Interviewer: The target is a bacterial TetR family transcriptional regulator: MTGRAARRPALKPRKNPEQSRSAETVRMILEGAARVLEEQGLAGYTTNAVAERAGVSVGSVYQYFPGKEALTAALVARETGLLIAAVQEAAEAATPELGLRRIVQAAVAHQMSRPRLALLLDREENRLQLDDNLDAVTRAISSAFLALLGHLEPRPPVEAETAAGDLFALVRGIVDAAGERGERASDALEPRVLRAVFGYLGLPAAMP
The starting binder is a nanobody, numbered sequentially along its chain: EVQLVESGGGLVQAGGSLRLSCVASGIFFQFFEMAWYRQPPGNERDWVATILFDAIDYADSVKGRFTVSRDNAKNTLYLQMNSLEPEDTATYYCWDDLIDIWGQGTLVTVSS

In silico complex, binder last:
Amino acid sequence: MTGRAARRPALKPRKNPEQSRSAETVRMILEGAARVLEEQGLAGYTTNAVAERAGVSVGSVYQYFPGKEALTAALVARETGLLIAAVQEAAEAATPELGLRRIVQAAVAHQMSRPRLALLLDREENRLQLDDNLDAVTRAISSAFLALLGHLEPRPPVEAETAAGDLFALVRGIVDAAGERGERASDALEPRVLRAVFGYLGLPAAMP
Amino acid sequence: EVQLVESGGGLVQAGGSLRLSCVASGIFFQFFEMAWYRQPPGNERDWVATILFDAIDYADSVKGRFTVSRDNAKNTLYLQMNSLEPEDTATYYCWDDLIDIWGQGTLVTVSS
Repeated sequence: MTGRAARRPALKPRKNPEQSRSAETVRMILEGAARVLEEQGLAGYTTNAVAERAGVSVGSVYQYFPGKEALTAALVARETGLLIAAVQEAAEAATPELGLRRIVQAAVAHQMSRPRLALLLDREENRLQLDDNLDAVTRAISSAFLALLGHLEPRPPVEAETAAGDLFALVRGIVDAAGERGERASDALEPRVLRAVFGYLGLPAAMP
Repeated sequence: EVQLVESGGGLVQAGGSLRLSCVASGIFFQFFEMAWYRQPPGNERDWVATILFDAIDYADSVKGRFTVSRDNAKNTLYLQMNSLEPEDTATYYCWDDLIDIWGQGTLVTVSS
């Protein structure tokens, strides 16, 4: 805002050095867990392997995560939190059509940036029955769709809450099926999801 | 949806106590960093305290007077404020690191 490189206001919290180390340690542990899952699958996924990959002691892992279940739940929360943040930002788009496109882009990118991780964590979320987390994610994403639908003209012929839920189901279903098939190309998947979403709403399929 | 809602602010006499609550909805936040900040009238937002698991840290200006705690079953972060001083007057904000979101704030006014 001022001269030179635009200097940003200090809107985000600043961390003390001790908290920076603790937060960094947790981030390293979670990333180590993600890497072990991607590289070694569930068979190689142990707290010892995570500690080694993260470059921390096993004791440090246990300081924060008493077992693999807690570590997996935290990793699921991290990945879904990243998706929720991207979807919430998309809901603020200048037009509802742009917002819908950005939600689809976020969902596809989330799956395709780390496809093996996404697949394994989806299975683990189901196995561990993290229903409260899933319900919260579903509501957050459906609410983003609902907000965009409220600004759409002409309004779709389907009641808005029903449409928001259907759109969530459409997007999740197509993206999850692509993941199960081992698809890895966002540029192939994204048009299929967009066609489903825009076709459902009666909007032109050839959106730019 | 994911949001943070602060409550418990109000008017209190110097030397008094007040307990703020921040209710998080939508996501299990127990594994991630949360913090309290405050913005005195006409001033920048100042860090107050942070919690990550059992690691709690405080700004020097509040050490010994303020206590942070967390109730994971209720998804609630607390700030217990004792021995309040007029310079503690501010809008208090809860912040979450996972999604980098803020609550709307709750006003604390400490009268002399």
How does it sit?

Designer: Every structure and binding effect here comes from computation, not experiment. The binder's CDR1 residues Phe31 and Phe32 rest on the target helix spanning Ala73 to Arg78. In CDR2, Leu52 and Phe53 meet around target Val26. The binder's Glu33, Asp97 and Asp100 form salt bridges with target Lys15, Arg27 and Lys12, respectively.

Interviewer: Would Phe53→Met + Asp57→Thr, both in CDR2, be expected to raise or lower binding?

Designer: Lower it, most likely. Phe53 packs against target Val26, Tyr64 and Phe65, while Asp57 hydrogen-bonds to target Asn16. The variant has no reliable pose, so neither replacement can be singled out. We keep the starting design.

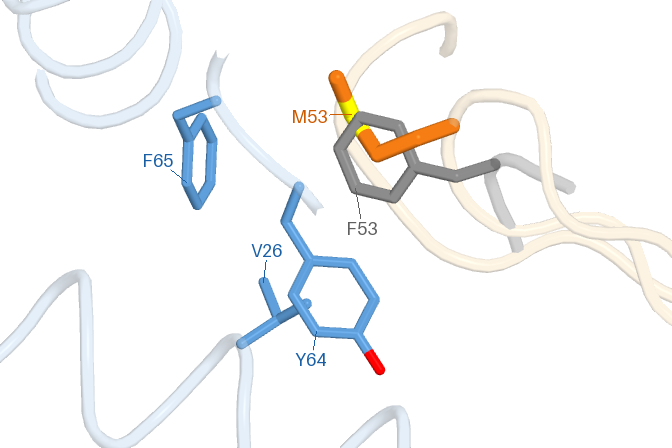
Phe53→Met near target Val26, Tyr64 and Phe65, with the old side chain gray, the new one orange and target residues blue. Only one of the repeated predictions is pictured each time, with dashes for its possible hydrogen bonds; the text follows the consensus of the predictions, so the two can differ.

Interviewer: Does Phe53→Val + Asp100→Asn sacrifice binding strength?

Designer: No, predicted strength improves greatly. The smaller Val53 reaches the same three target residues. In CDR3, Asn100 trades the Lys12 salt bridge for packing there and a hydrogen bond to target Ala10's backbone. The pose shifts too, moving binder Phe32 from Arg78 toward Gly81, so the credit can't be divided. This becomes the running best.

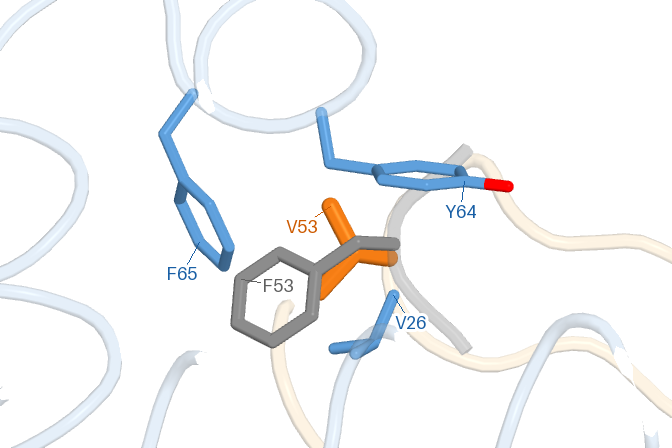
Phe53→Val near target Val26, Tyr64 and Phe65, with the old binder laid onto the new pose.

Interviewer: Any binding benefit from Leu98→Ile in CDR3?

Designer: Yes, a predicted benefit. Leucine touches target Gly81 and Leu82; isoleucine keeps both and adds Arg78. Branching closer to the backbone probably fits this helix surface better. We carry Ile98 forward.

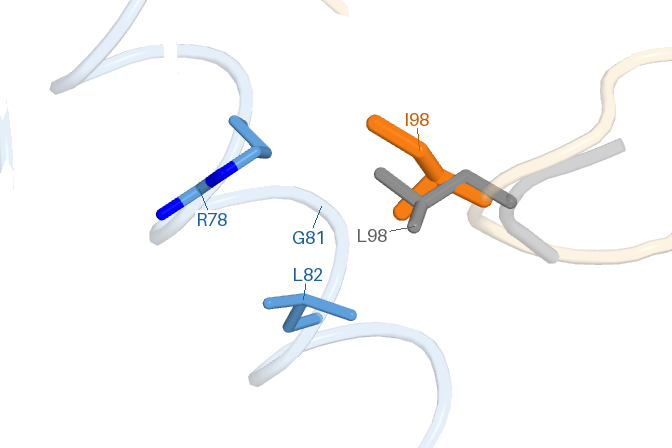
Leu98→Ile beside target Arg78, Gly81 and Leu82.

Interviewer: Should Asp97→Glu, next door, be considered a gain-of-binding variant?

Designer: No, modelled binding is about neutral. In the running best, Asp97 pairs with target Lys12 and Lys15 and makes a backbone hydrogen bond to Lys12. The longer glutamate retains only the Lys12 salt bridge, at little apparent cost. Asp97 stays.

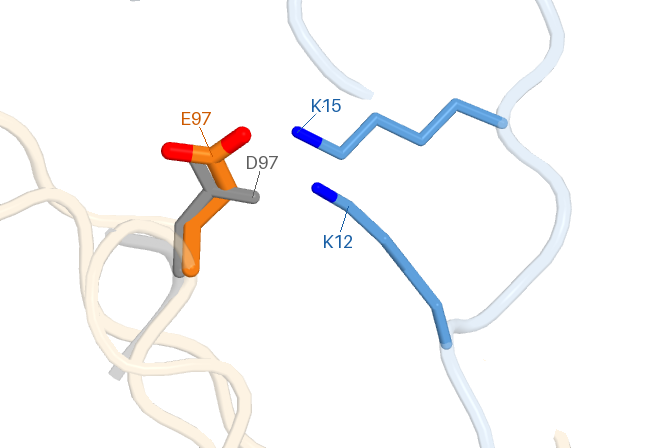
Asp97→Glu beside target Lys12 and Lys15.

Interviewer: Does binding rise after Asp97→Asn?

Designer: No, the prediction stays roughly flat. Uncharged asparagine only grazes the two lysines, which suggests those salt bridges contribute little overall, perhaps because water competes for the charges. We leave it aside.

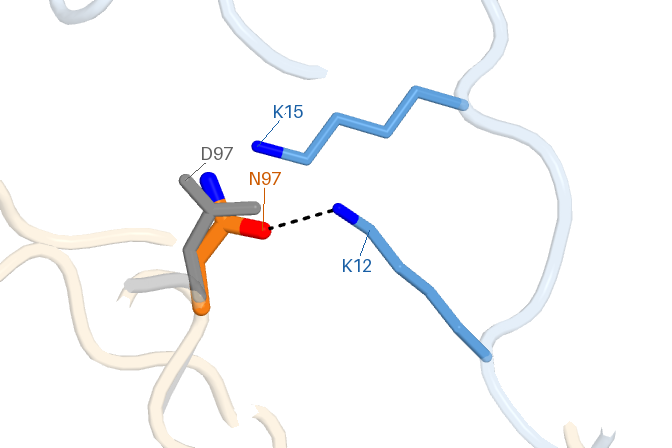
Asp97→Asn beside target Lys12 and Lys15.

Interviewer: If we make Asp97→Glu + Ile98→Leu, do we lose affinity?

Designer: Yes, predicted affinity falls sharply. Glu97 again holds only target Lys12, and Leu98 loses Arg78. Since Glu97 alone is about neutral, the return to leucine is the likely cause. The running best stands.

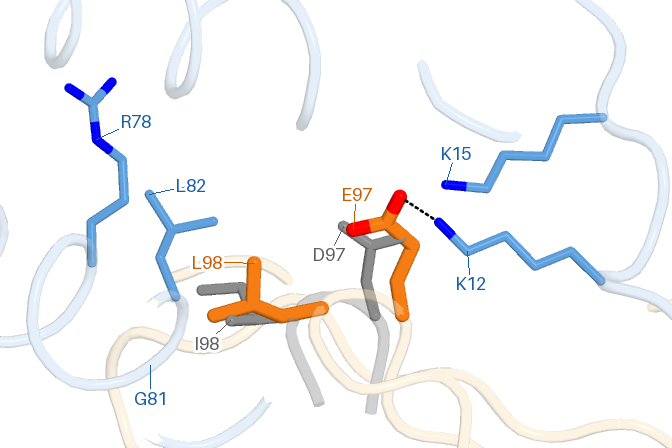
Ile98→Leu + Asp97→Glu with target Lys12, Lys15, Arg78, Gly81 and Leu82.

Interviewer: Relative to the running best, would Asn100→Leu be expected to raise or lower binding?

Designer: Neither; it would likely change little. Asn100 lies against target Lys12, whereas leucine just brushes Pro9 and Ala10. A hydrophobic side chain seems to find little to bury here, so Asn100 stays.

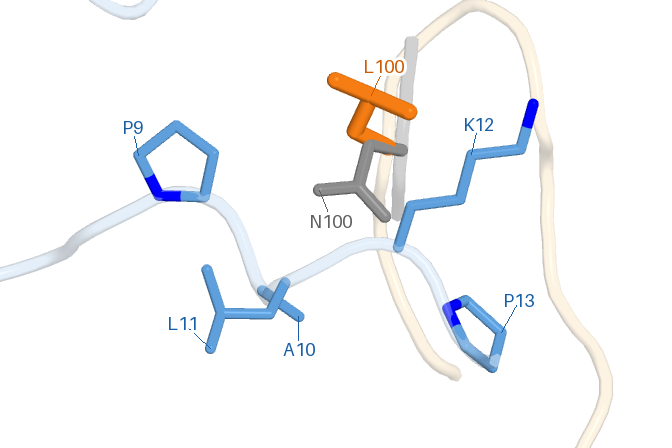
Asn100→Leu beside the target stretch from Pro9 to Pro13.

Interviewer: Does Glu33→Asp in CDR1 sacrifice binding strength?

Designer: Yes, strength is sacrificed in the prediction. Glu33 now bridges both Lys15 and Arg27 on the target. Aspartate has the same charge but is one carbon shorter, and holds only Arg27. Reach appears to matter, and we keep glutamate.

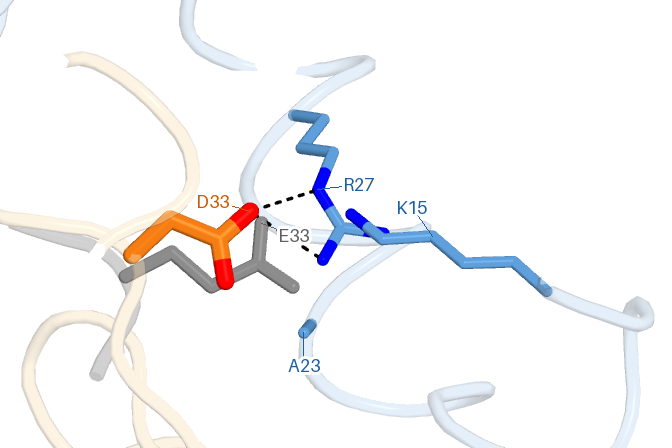
Glu33→Asp with target Lys15, Ala23 and Arg27.

Interviewer: Any binding benefit from Asp54→Ser + Asp57→Pro in CDR2?

Designer: None. It's a large predicted liability. Asp54 only skims target Tyr64, but Asp57 hydrogen-bonds to the side chain of Ser22 and the backbone of Ser22 and Ala23. An acid suits the exposed backbone NH groups near a helix's start, and proline cannot take over that role. This is a plausible cause, but two residues change and no dependable pose emerges. Neither replacement is kept.

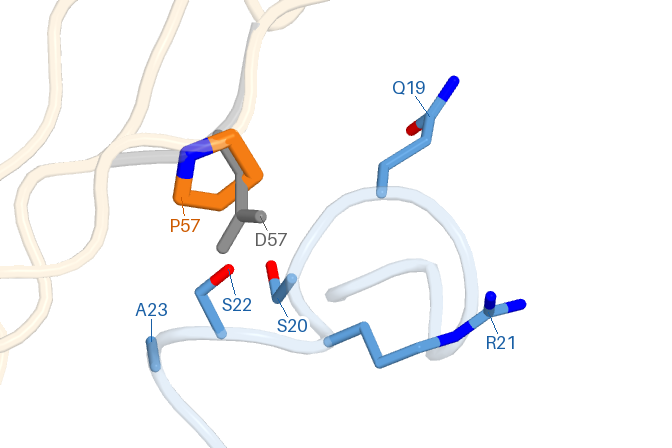
Asp57→Pro beside target Gln19 to Ala23, with the variant laid onto the earlier design's pose.

Interviewer: Should Trp95→Leu + Ile99→Leu in CDR3 be considered a gain-of-binding variant?

Designer: Yes, it is predicted to gain binding. Trp95 covers target Lys12, Pro13 and Lys15, while Leu95 touches only Lys12. Lys15 now meets binder Trp47 and Thr50, perhaps because the bulky ring is gone. Leu99 adds target Gly81 to the Ile84 and Ala85 contacts that isoleucine makes, though binder Asn100 slips off Lys12. Either replacement could be responsible, and both enter the running best.

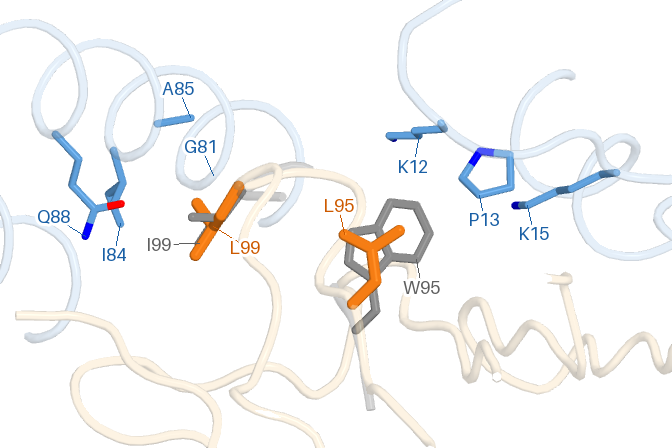
Ile99→Leu + Trp95→Leu with target Lys12, Pro13, Lys15, Gly81, Ile84, Ala85 and Gln88.

Interviewer: Does binding rise after Asp54→Asn?

Designer: No, computed binding stays about level. Both side chains scarcely reach target Tyr64, so the charge probably matters little at this edge. Asp54 remains.

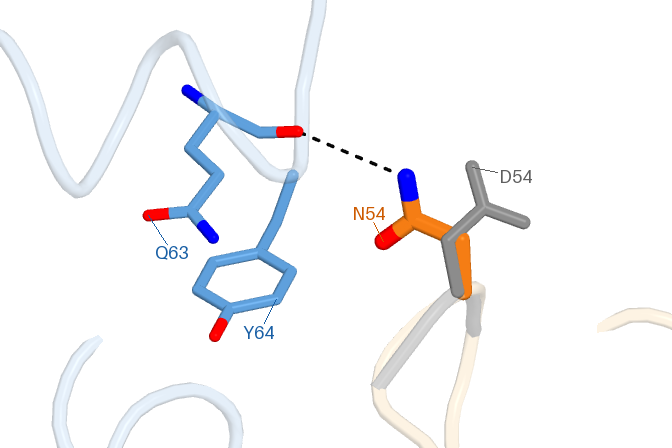
Asp54→Asn near target Gln63 and Tyr64.

Interviewer: If we make Phe31→Tyr + Leu52→Phe, do we lose affinity?

Designer: No, predicted affinity is largely kept. Phe52 extends leucine's contacts with target Ala23 and Val26 to Arg27 and Leu30. However, binder Val53 loses Val26, and Tyr31 keeps target Ala73 and Ala74 but loses Ala77. Gains and losses may cancel, and neither replacement is adopted.

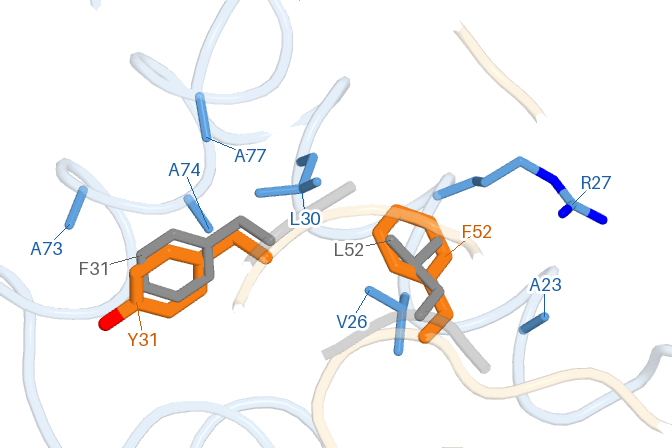
Leu52→Phe + Phe31→Tyr with target Ala23, Val26, Arg27, Leu30, Ala73, Ala74 and Ala77.

Interviewer: With Leu95 and Leu99 in place, would Asp97→Glu be expected to raise or lower binding?

Designer: Neither, most likely. This time glutamate preserves the salt bridges to both target lysines, yet offers no advantage. That fits a tolerant position, and Asp97 stays.

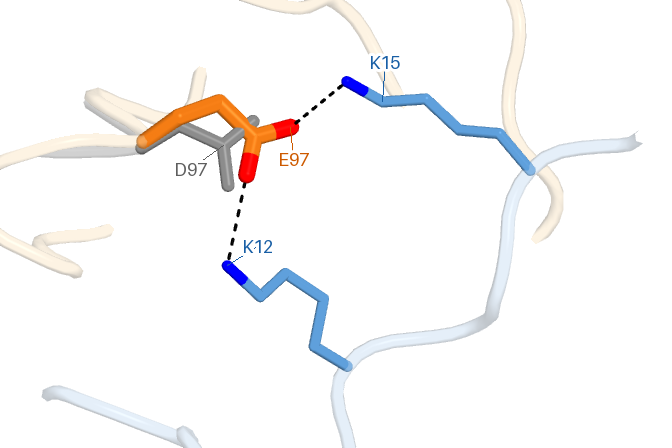
Asp97→Glu with target Lys12 and Lys15.

Interviewer: Does Phe31→Tyr + Asp54→Asn sacrifice binding strength?

Designer: No, modelled strength is about preserved. Tyr31 covers the same three target alanines as phenylalanine, and Asn54 remains peripheral. Binder Trp47 and Thr50 lose target Lys15 without evident cost. The added hydroxyl seems merely tolerated, so the running best is unchanged.

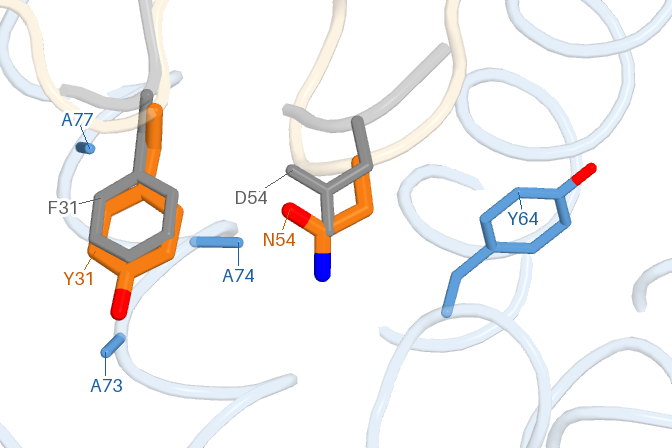
Phe31→Tyr + Asp54→Asn with target Tyr64, Ala73, Ala74 and Ala77.

Interviewer: Any binding benefit from Gly26→Ile in CDR1?

Designer: No benefit and no harm to speak of, in the prediction. Neither residue makes lasting contact with the target. Neighboring binder Ile27 picks up target Asp132, apparently to little effect, and this step isn't carried forward.

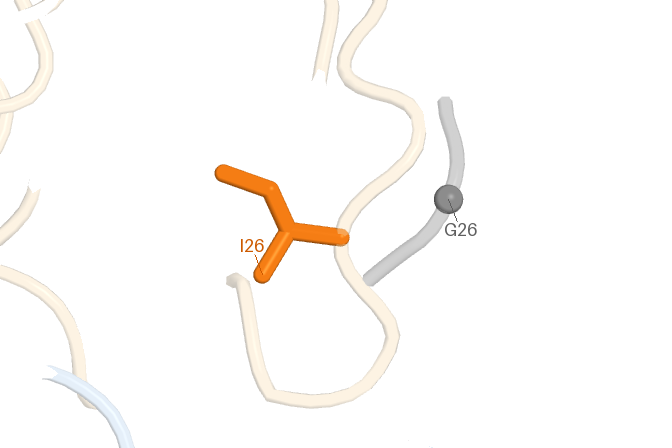
Gly26→Ile, with the old binder laid onto the new pose and no target residue close enough to draw.

Interviewer: Which design comes out best overall?

Designer: The one carrying Phe53→Val + Trp95→Leu + Leu98→Ile + Ile99→Leu + Asp100→Asn. It has a confidently modelled interface and far better predicted binding than the start: EVQLVESGGGLVQAGGSLRLSCVASGIFFQFFEMAWYRQPPGNERDWVATILVDAIDYADSVKGRFTVSRDNAKNTLYLQMNSLEPEDTATYYCLDDILNIWGQGTLVTVSS

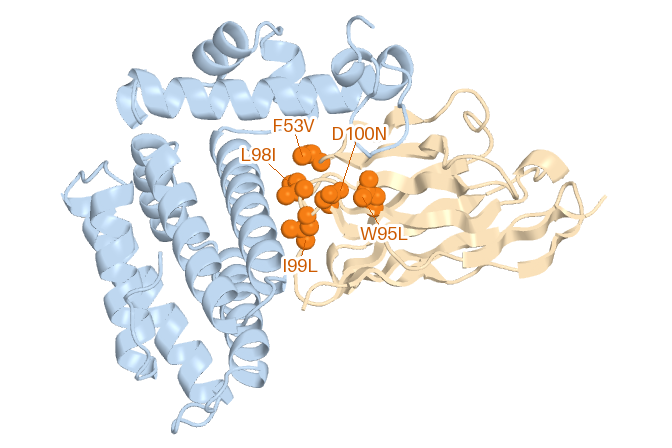
The whole final complex, with the target pale blue, the binder pale orange and the side chains that differ from the start as orange spheres.

Interviewer: What does this target want from a binder?

Designer: The predictions favor well-fitted hydrophobic side chains along the target helix from Ala73 to Ala85: aromatics at binder positions 31 and 32, isoleucine at 98 and leucine at 99. Leu52 and Val53 cover target Val26, and Leu95 sits against Lys12. The support for Val53, Leu95 and Leu99 comes only from paired replacements.

Among polar binder residues, they favor a glutamate at 33, long enough to span target Lys15 and Arg27, and probably aspartate at 57 against Ser22 and Ala23. Binder positions 26, 54, 97 and 100 tolerate the single replacements tried. Avoid shortening Glu33 or returning to leucine at 98, and be wary of replacing Asp57, since both variants that do so lose a reliable pose.